The site considered here, on a bacterial clan AA aspartic protease, poses a problem of mixed chemistry. Exposed nonpolar side chains lie among acids and arginines, and a strand offers backbone hydrogen bonds. A binder has to cover the nonpolar surface while accommodating charges of both signs.

Target sequence: MISGFVSSHDEAIIELNVRGPGSRSLSVEAVIDTGFNRSLTLPHDQIEILGLEWRSRGQALLADGTVSVFDVYDATVDWNGEQRSLEIHEADSTPLVGMELIKGYELRIQVTEGGAVTLERLS

The starting design is an 89-residue minibinder that meets the target with three helices and a C-terminal strand.

Starting sequence: NAIENIFEFFKRSSQESFFKLYDFVMDEFDEINPDKNLEEWIKLLRELFKDDEAMFLFFKDILARRYERRKAREEAAKNYDYYEYFRFV

The two are predicted to dock like this:
């Protein structure tokens, strides 16, 4: 089970460790975003500090209907007691956790300041 | 490994202080084009961290990877990359 909380800005927050090459790692606070259908975004500085390997460029359809280009990197995260390889999309904002990463989990959010956020594995 | 030791030290102290150091150093290098003068910036970095080999190696690695990422993106742009679409709201 993964646990988090609802912030004073009404965002569902979880914390996870992101790992790069050479035993590099950072503790990252991320917002769960069900409108993001990949795994995790990180800002430029965290990607550089972790030394993440560039993989490709992706295109995203934004909420306003425009298309933007995002750089994609490889990383490993600590996820529910296991290490999980995933793709990182670079975005200069608060880190976002997307539907791809939480696939196979039930998400519960008590939407009030300080409310519980839980991710429980399905079956 | 000196870089591994830096990460272990900052995990115990404060990630915020580490990000402030990163910002300070990289602001010094933003006025100079890193792609044109990598060797010159490594010399400047050596002076900045002349007494701290681990920090020198850490930031040298950041600059080197920044250079390699730019080269990789330039090469990819020449060969028609297929971009995967995703949703981001």
């Amino acid at each position: 089970m993964i646990s988090g909380f609802v912030s004073s800005h009404d965002e569902a927050i979880i914390e996870l460790n992101v790992r790069g090459p050479g035993s590099r790692s950072l503790s990252v606070e991320a917002v769960i975003d069900t409108g993001f259908n990949r795994s995790l975004t990180l800002p430029h500085d965290q990607i550089e500090i972790l030394g993440l390997e560039w993989r490709s460029r992706g295109q995203a359809l934004l909420a306003d209907g425009t298309v933007s280009v995002f750089d994609v990197y490889d990383a490993t995260v600590d996820w529910n007691g296991e290490q999980r390889s995933l793709e990182i999309h670079e975005a200069d904002s608060t880190p976002l956790v997307g539907m791809e990463l939480i696939k196979g989990y039930e998400l519960r959010i008590q939407v009030t300041e300080g409310g519980a956020v839980t991710l429980e594995r399905l079956s | 490994n000196a870089i591994e030791n830096i990460f272990e030290f900052f995990k115990r102290s404060s990630q915020e202080s580490f990000f402030k150091l990163y910002d300070f150093v990289m602001d010094e290098f933003d006025e100079i084009n890193p792609d044109k003068n990598l060797e010159e910036w490594i010399k400047l970095l050596r002076e900045l961290f002349k007494d701290d080999e681990a920090m020198f190696l850490f930031f040298k690695d950041i600059l080197a990877r920044r250079y390699e990422r730019r080269k990789a993106r330039e090469e990819a742009a020449k060969n028609y990359d297929y971009y995967e679409y995703f949703r981001f709201v």

All structures and binding effects below come from prediction, and none from experiment. Each mutant is made from the best design so far, called the baseline, and compared with it. Substitutions always refer to the binder, and target residues are identified as such.

The first mutant is Q15->S/R73->Y. In helix 2, Q15 lies against target L26 and S27 and hydrogen-bonds to the S27 backbone. In helix 4, R73 rests on target W54 and pairs with target D71, close to the like-charged R57. Computationally, this mutant binds far less favorably than the baseline. It has no reliable pose from which to read new contacts. Serine may be too short to reach the backbone and tyrosine cannot form the salt bridge, but the two effects are not separable.

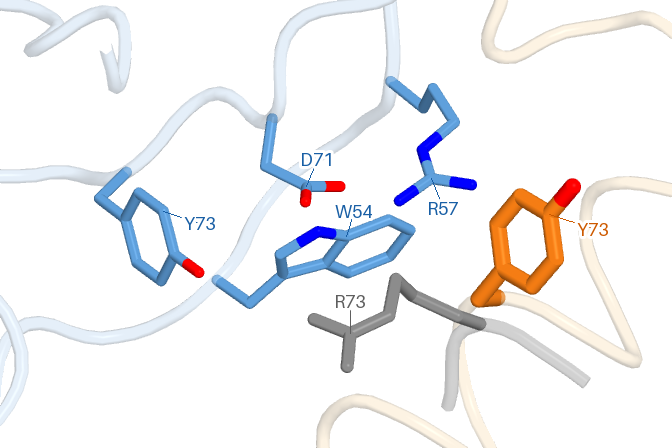
R73->Y beside target W54, R57, D71 and Y73, with the old side chain gray, the new one orange and target residues blue. The close-ups each come from a single predicted structure, whose polar contacts are dashed; the text follows the consensus of the predictions, so the two can differ.

In F19->K/F88->L, the helix 2 residue F19 starts against target L26, Q46 and I49, and the strand residue F88 sits among target F36, T41, L62, F70, A91 and L96. The expectation is that binding stays about the same, so the baseline is kept. K19 forms a salt bridge with target D45, while L88 retains target F36, L62 and F70 and the backbone pairing with L61. The new charge pair may offset lost packing, or both substitutions may be nearly neutral.

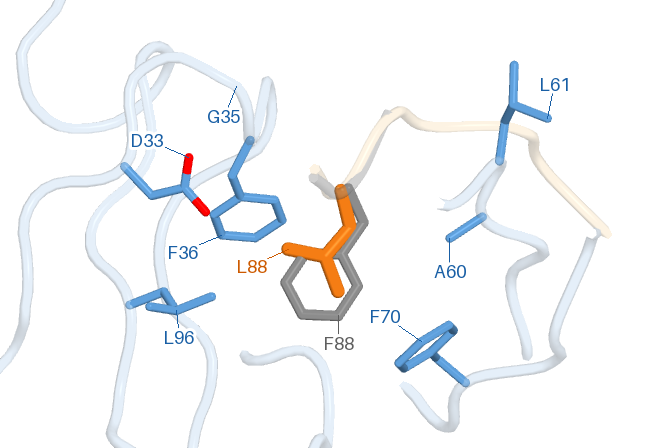
F88->L with target D33, G35, F36, A60, L61, F70 and L96.

Q15->N/Y85->F shortens the amide that reaches the target S27 backbone and removes the hydroxyl from Y85, a strand residue that lies on target Q59 and bonds to R38 through its backbone. The mutant behaves as a weaker binder in the model and is not placed with confidence. As with serine, insufficient reach at position 15 is plausible, although Y85->F could be responsible.

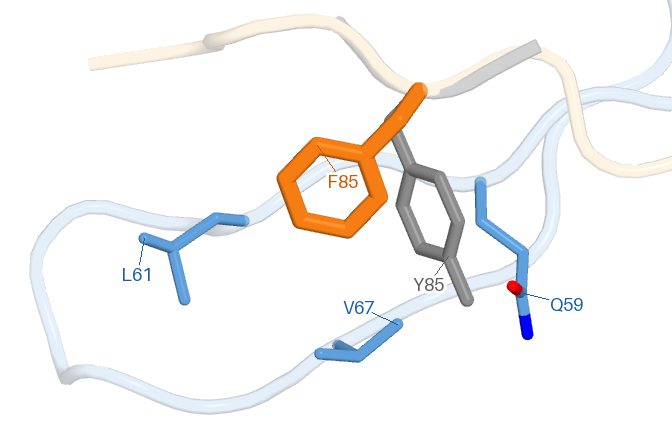
Y85->F near target Q59, L61 and V67.

D61->N neutralizes a helix 4 acid that forms a salt bridge with target R24. Predicted binding is far less favorable than that of the baseline, and no dependable pose emerges. Asparagine is nearly the same size as aspartate, which points to charge as the cause. The acid may also ease repulsion between target R24 and the binder's nearby R65.

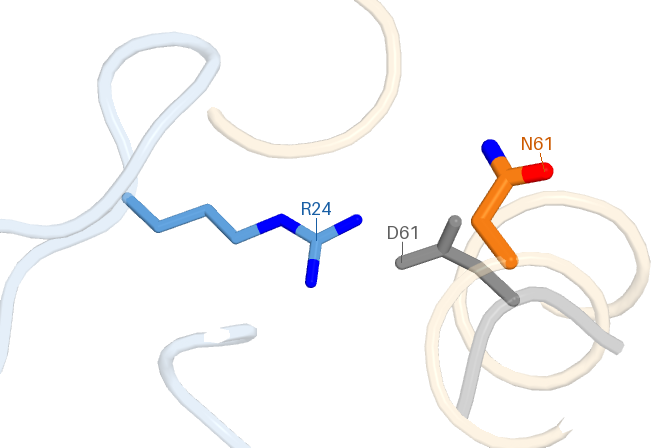
D61->N, overlaid on the baseline pose, with target R24.

F7->Y/D61->Y/E84->D alters three separate elements. F7 in helix 1 touches target R24 and I49, and D61 pairs with R24. On the strand, E84 forms a salt bridge with target R38 and backbone bonds with Q59, near the like-charged E87. The set is expected to weaken binding, and its placement is uncertain. Loss of the acid at position 61 is again a candidate, though the smaller penalty than for D61->N alone is unexplained.

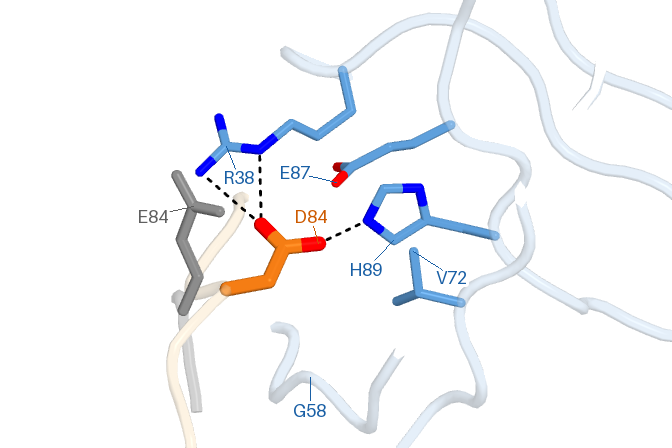
E84->D among target R38, G58, V72, E87 and H89.

E4->S shortens a helix 1 side chain that rests on the target loop residues G22 and S23. This mutant behaves as a poorer binder in the prediction, without a well-defined pose. The modest contacts of E4 do not readily explain the loss. Its negative charge may matter, since target R24 lies in the same stretch of chain.

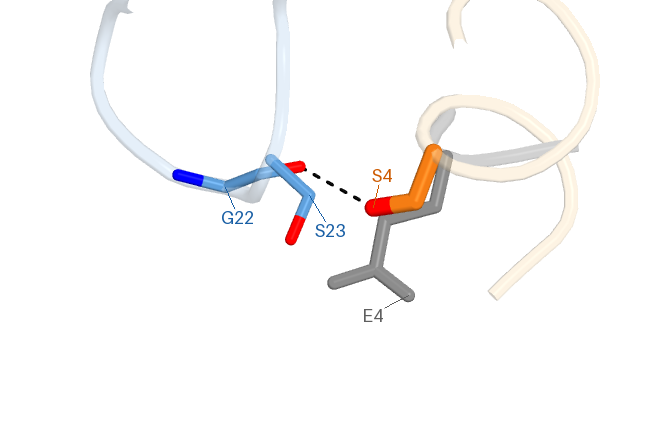
E4->S beside target G22 and S23.

The next mutant is R65->Y/E84->L/V89->Y. R65 in helix 4 hydrogen-bonds to the target G51 backbone, E84 pairs with target R38, and the terminal V89 touches target G35. Computationally, it binds much less favorably than the baseline, and the model cannot settle on a complex. Two charged side chains with polar partners are lost while the terminus gains bulk, so no one cause can be assigned.

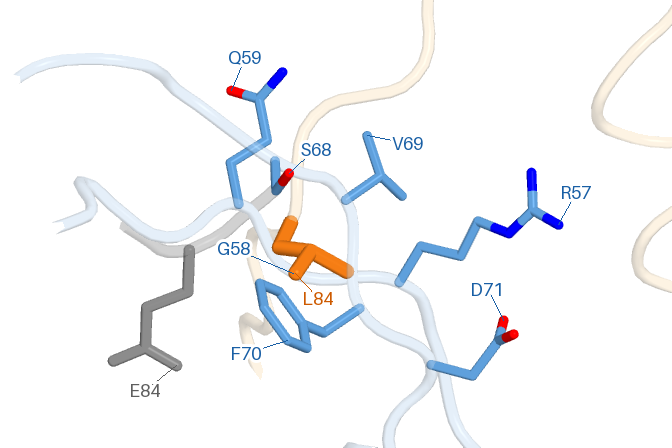
E84->L, overlaid on the baseline pose, with target R57, G58, Q59, S68, V69, F70 and D71.

I62->S places a small polar residue in helix 4 where isoleucine lies against target E48. The prediction is that this greatly weakens binding, with no trustworthy pose. Isoleucine probably covers the aliphatic part of the glutamate and may also support the binder's own helix packing. Serine is poorly suited to either role.

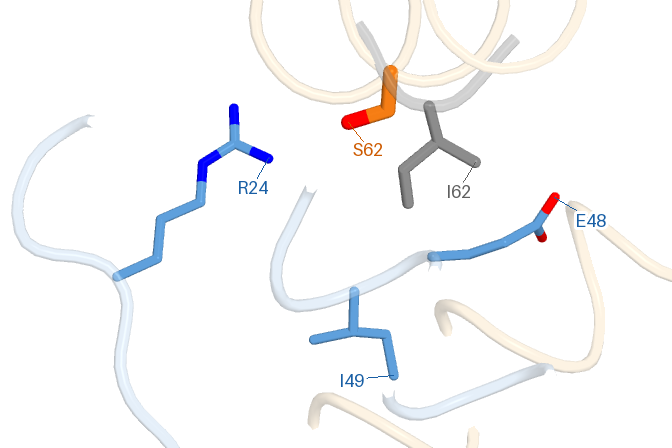
I62->S, overlaid on the baseline pose, with target R24, E48 and I49.

A72->K lengthens a helix 4 residue whose methyl group touches target W54. The mutant behaves as a greatly improved binder in the model and becomes the baseline. K72 still lies on W54 and adds a salt bridge with target E53, while binder F7 gains contact with target L50. Lysine likely suits this spot because its methylene chain can cover the indole ring while its amine reaches the adjacent acid.

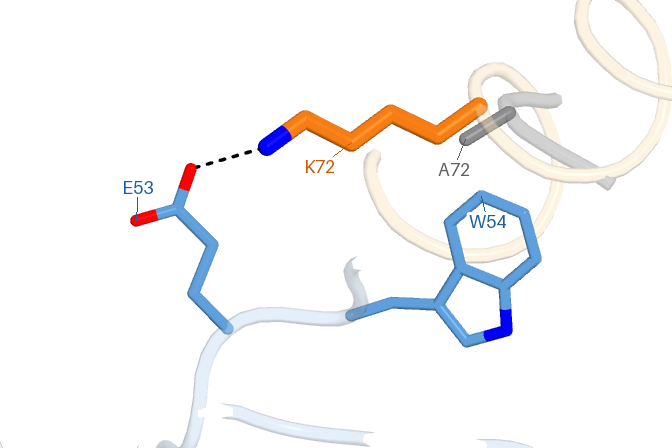
A72->K with target E53 and W54.

E4->I/F19->V introduces branched nonpolar residues where E4 touches target G22 and S23 and F19 spans target L26, Q46 and I49. Computed binding is far less favorable than that of the new baseline. I4 retains only G22, and V19 only I49. Valine gives up packing without the salt bridge that lysine supplied at position 19, and position 4 again loses its acid. Either could account for the decline.

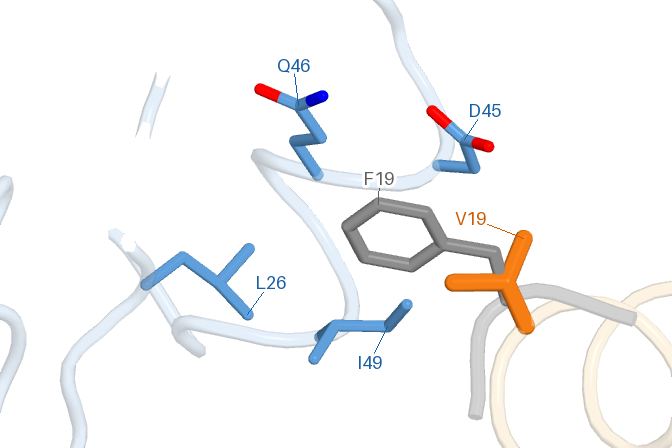
F19->V with target L26, D45, Q46 and I49.

E4->H/R73->F puts rings in place of E4, at the target G22 and S23 loop, and R73, which in this baseline lies on target W54 near R57. The pair is expected to weaken binding severely, and it yields no credible pose. Both aromatic replacements of R73 thus occur in strongly disfavored mutants, but neither is tested alone, and the lost acid at position 4 may contribute here.

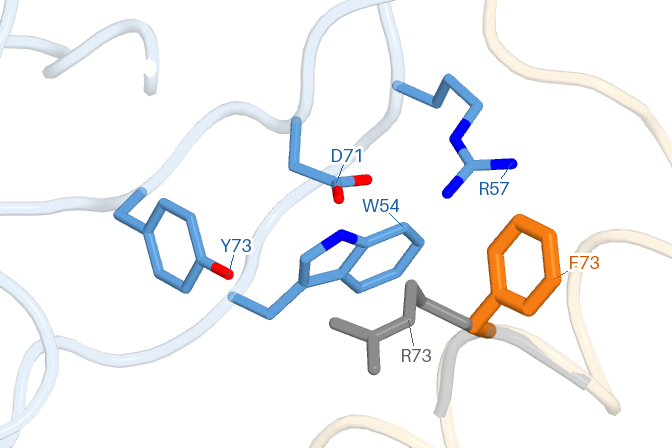
R73->F with target W54, R57, D71 and Y73.

In R69->Y/F86->S, the helix 4 residue R69 initially bonds to the target L52 backbone and rests on target W54 and Y73. The strand residue F86, well packed in the starting design, now only grazes target N37, Q59 and L61. The mutant behaves as an improved binder in the prediction and is carried forward. Y69 keeps the arginine's contacts, adds hydrogen bonds to target E53 and the W54 backbone, and packs on E53. S86 pairs with the backbone of target Q59 and L61, touches A60 and F70, and hydrogen-bonds to H89. Binder R65 also gains a salt bridge with target E53, and R73 packs against target R57 and D71. Tyrosine plausibly matches this aromatic and polar patch, while serine may let the strand seat closely, but their shares are unknown.

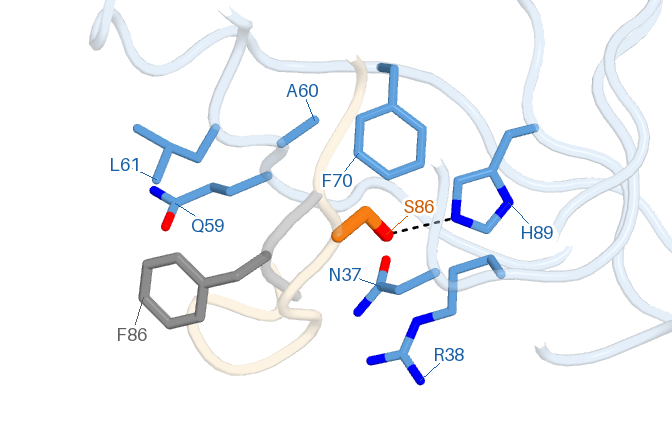
F86->S with target N37, R38, Q59, A60, L61, F70 and H89.

D23->H/A77->D changes a helix 2 acid that sits near the like-charged target D45, and a helix 4 alanine with no persistent target contact. Computationally, the mutant binds more favorably and becomes the baseline. H23 touches and hydrogen-bonds to D45, and D77 forms a salt bridge with target R57. Binder F19 also reaches target D45 and Y82 reaches target G58 and V69, while A76 leaves target W54. The gain probably reflects better charge matching at one or both positions.

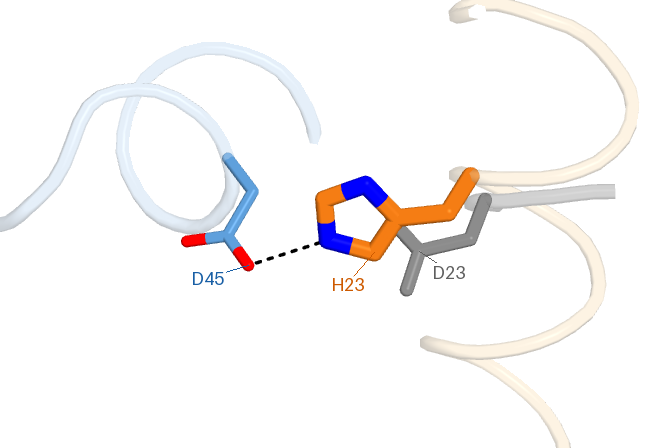
D23->H beside target D45.

F18->L/R87->L/V89->F involves F18 in helix 2, which touches target I49, R87 on the strand, which bonds to target N37 through its backbone, and V89, which touches target G35. The expectation is that these substitutions strengthen binding, and all three are retained. L18 keeps I49. L87 adds backbone pairing with N37 and packs on target N37 and L61, and F89 extends to target A63. Binder R65 regains its bond to the target G51 backbone, and E84 loses contact with target V72. Added nonpolar coverage at the C-terminus is a likely explanation, though no substitution is isolated.

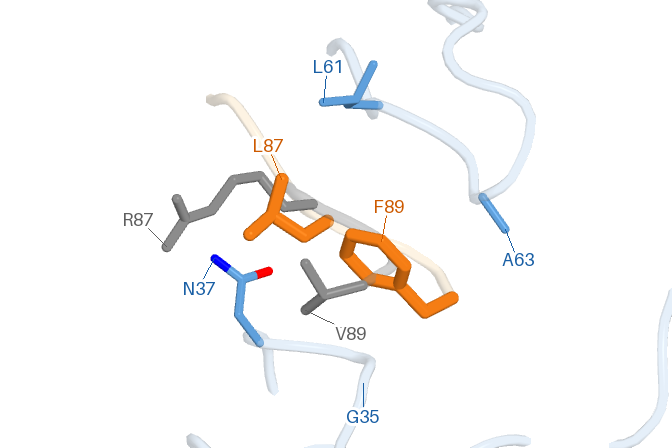
R87->L and V89->F with target G35, N37, L61 and A63.

R66->L/A76->L places two leucines in helix 4, where R66 forms a salt bridge with target E48 and A76 now touches target R57. The mutant behaves as a severely compromised binder in the model, with no convincing pose. The cause could be the lost charge pair, crowding at position 76, or both.

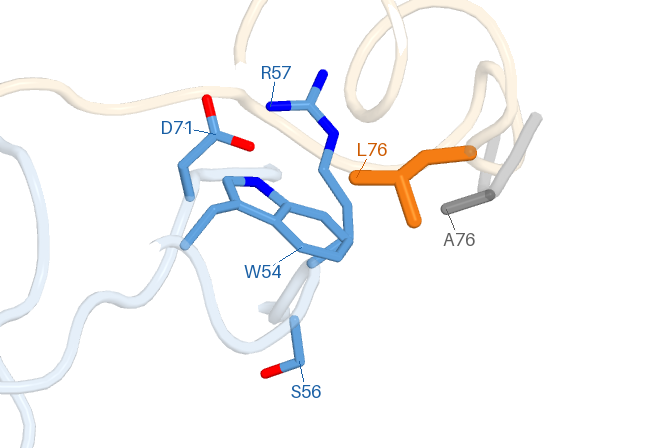
A76->L, overlaid on the baseline pose, with target W54, S56, R57 and D71.

E4->D shortens the helix 1 acid, which at this stage touches target S23. Computationally, the mutant binds comparably to the baseline, and E4 is kept. D4 touches S23 and hydrogen-bonds to its backbone, and binder F7 picks up target L50. Together with the serine, isoleucine and histidine mutants, this suggests that charge matters more than length at position 4.

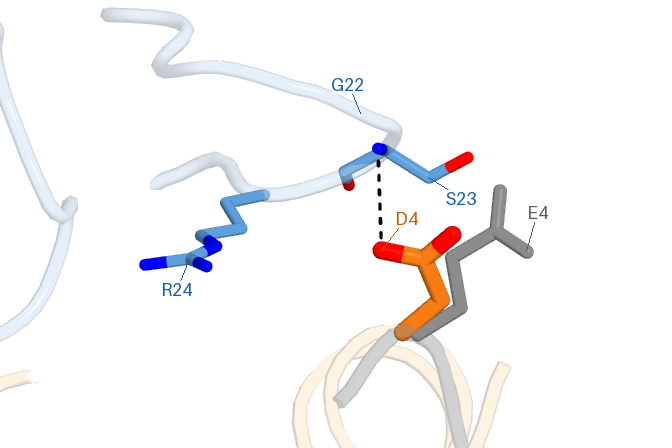
E4->D with target G22, S23 and R24.

The best design overall carries F18->L/D23->H/R69->Y/A72->K/A77->D/F86->S/R87->L/V89->F. It is predicted to bind far better than the starting design, with a confidently modelled interface.

Final sequence: NAIENIFEFFKRSSQESLFKLYHFVMDEFDEINPDKNLEEWIKLLRELFKDDEAMFLFFKDILARRYEYRKKREEADKNYDYYEYSLFF

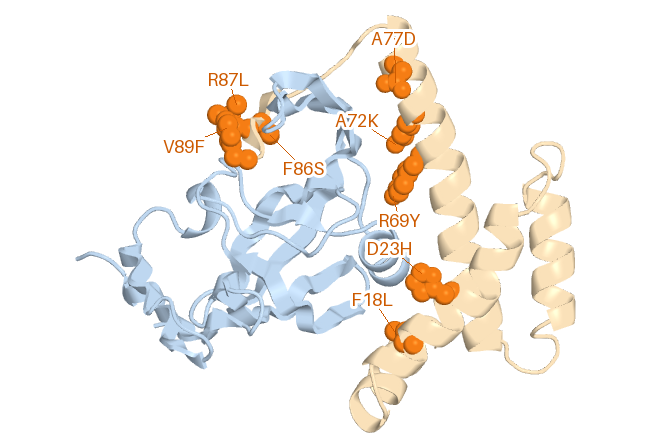
The final complex, with the target pale blue, the binder pale orange and side chains that differ from the start shown as orange spheres.

The predictions favor a binder that covers the target's exposed nonpolar residues and answers the charges around them. The clearest evidence, from single substitutions, supports an acid at binder position 61 facing target R24, a sizeable nonpolar residue at 62 against target E48, an acid at 4, and lysine at 72 over target W54. The K72 salt bridge is absent from the final model, where R65 pairs with target E53, so the lasting role of K72 may be packing.

Evidence from combined substitutions is less direct. It favors tyrosine at 69 for target E53 and W54, histidine at 23 for target D45, and aspartate at 77 for target R57. It also supports keeping Q15 at the target S27 backbone, R66 opposite target E48 and R73 opposite target D71. Binder F7, L18, F19, Y22 and F58 surround target I49, although lysine at 19 appears tolerable. On the strand, the models favor backbone pairing with target N37, Q59 and L61, a small polar residue at 86, and nonpolar side chains at 87 to 89.

The changes to avoid, on these predictions, are neutralizing positions 4 or 61 and putting a small polar residue at 62. With less certainty, the same applies to shortening Q15, placing valine at 19, and exchanging R65, R66 or R73 for nonpolar or aromatic residues.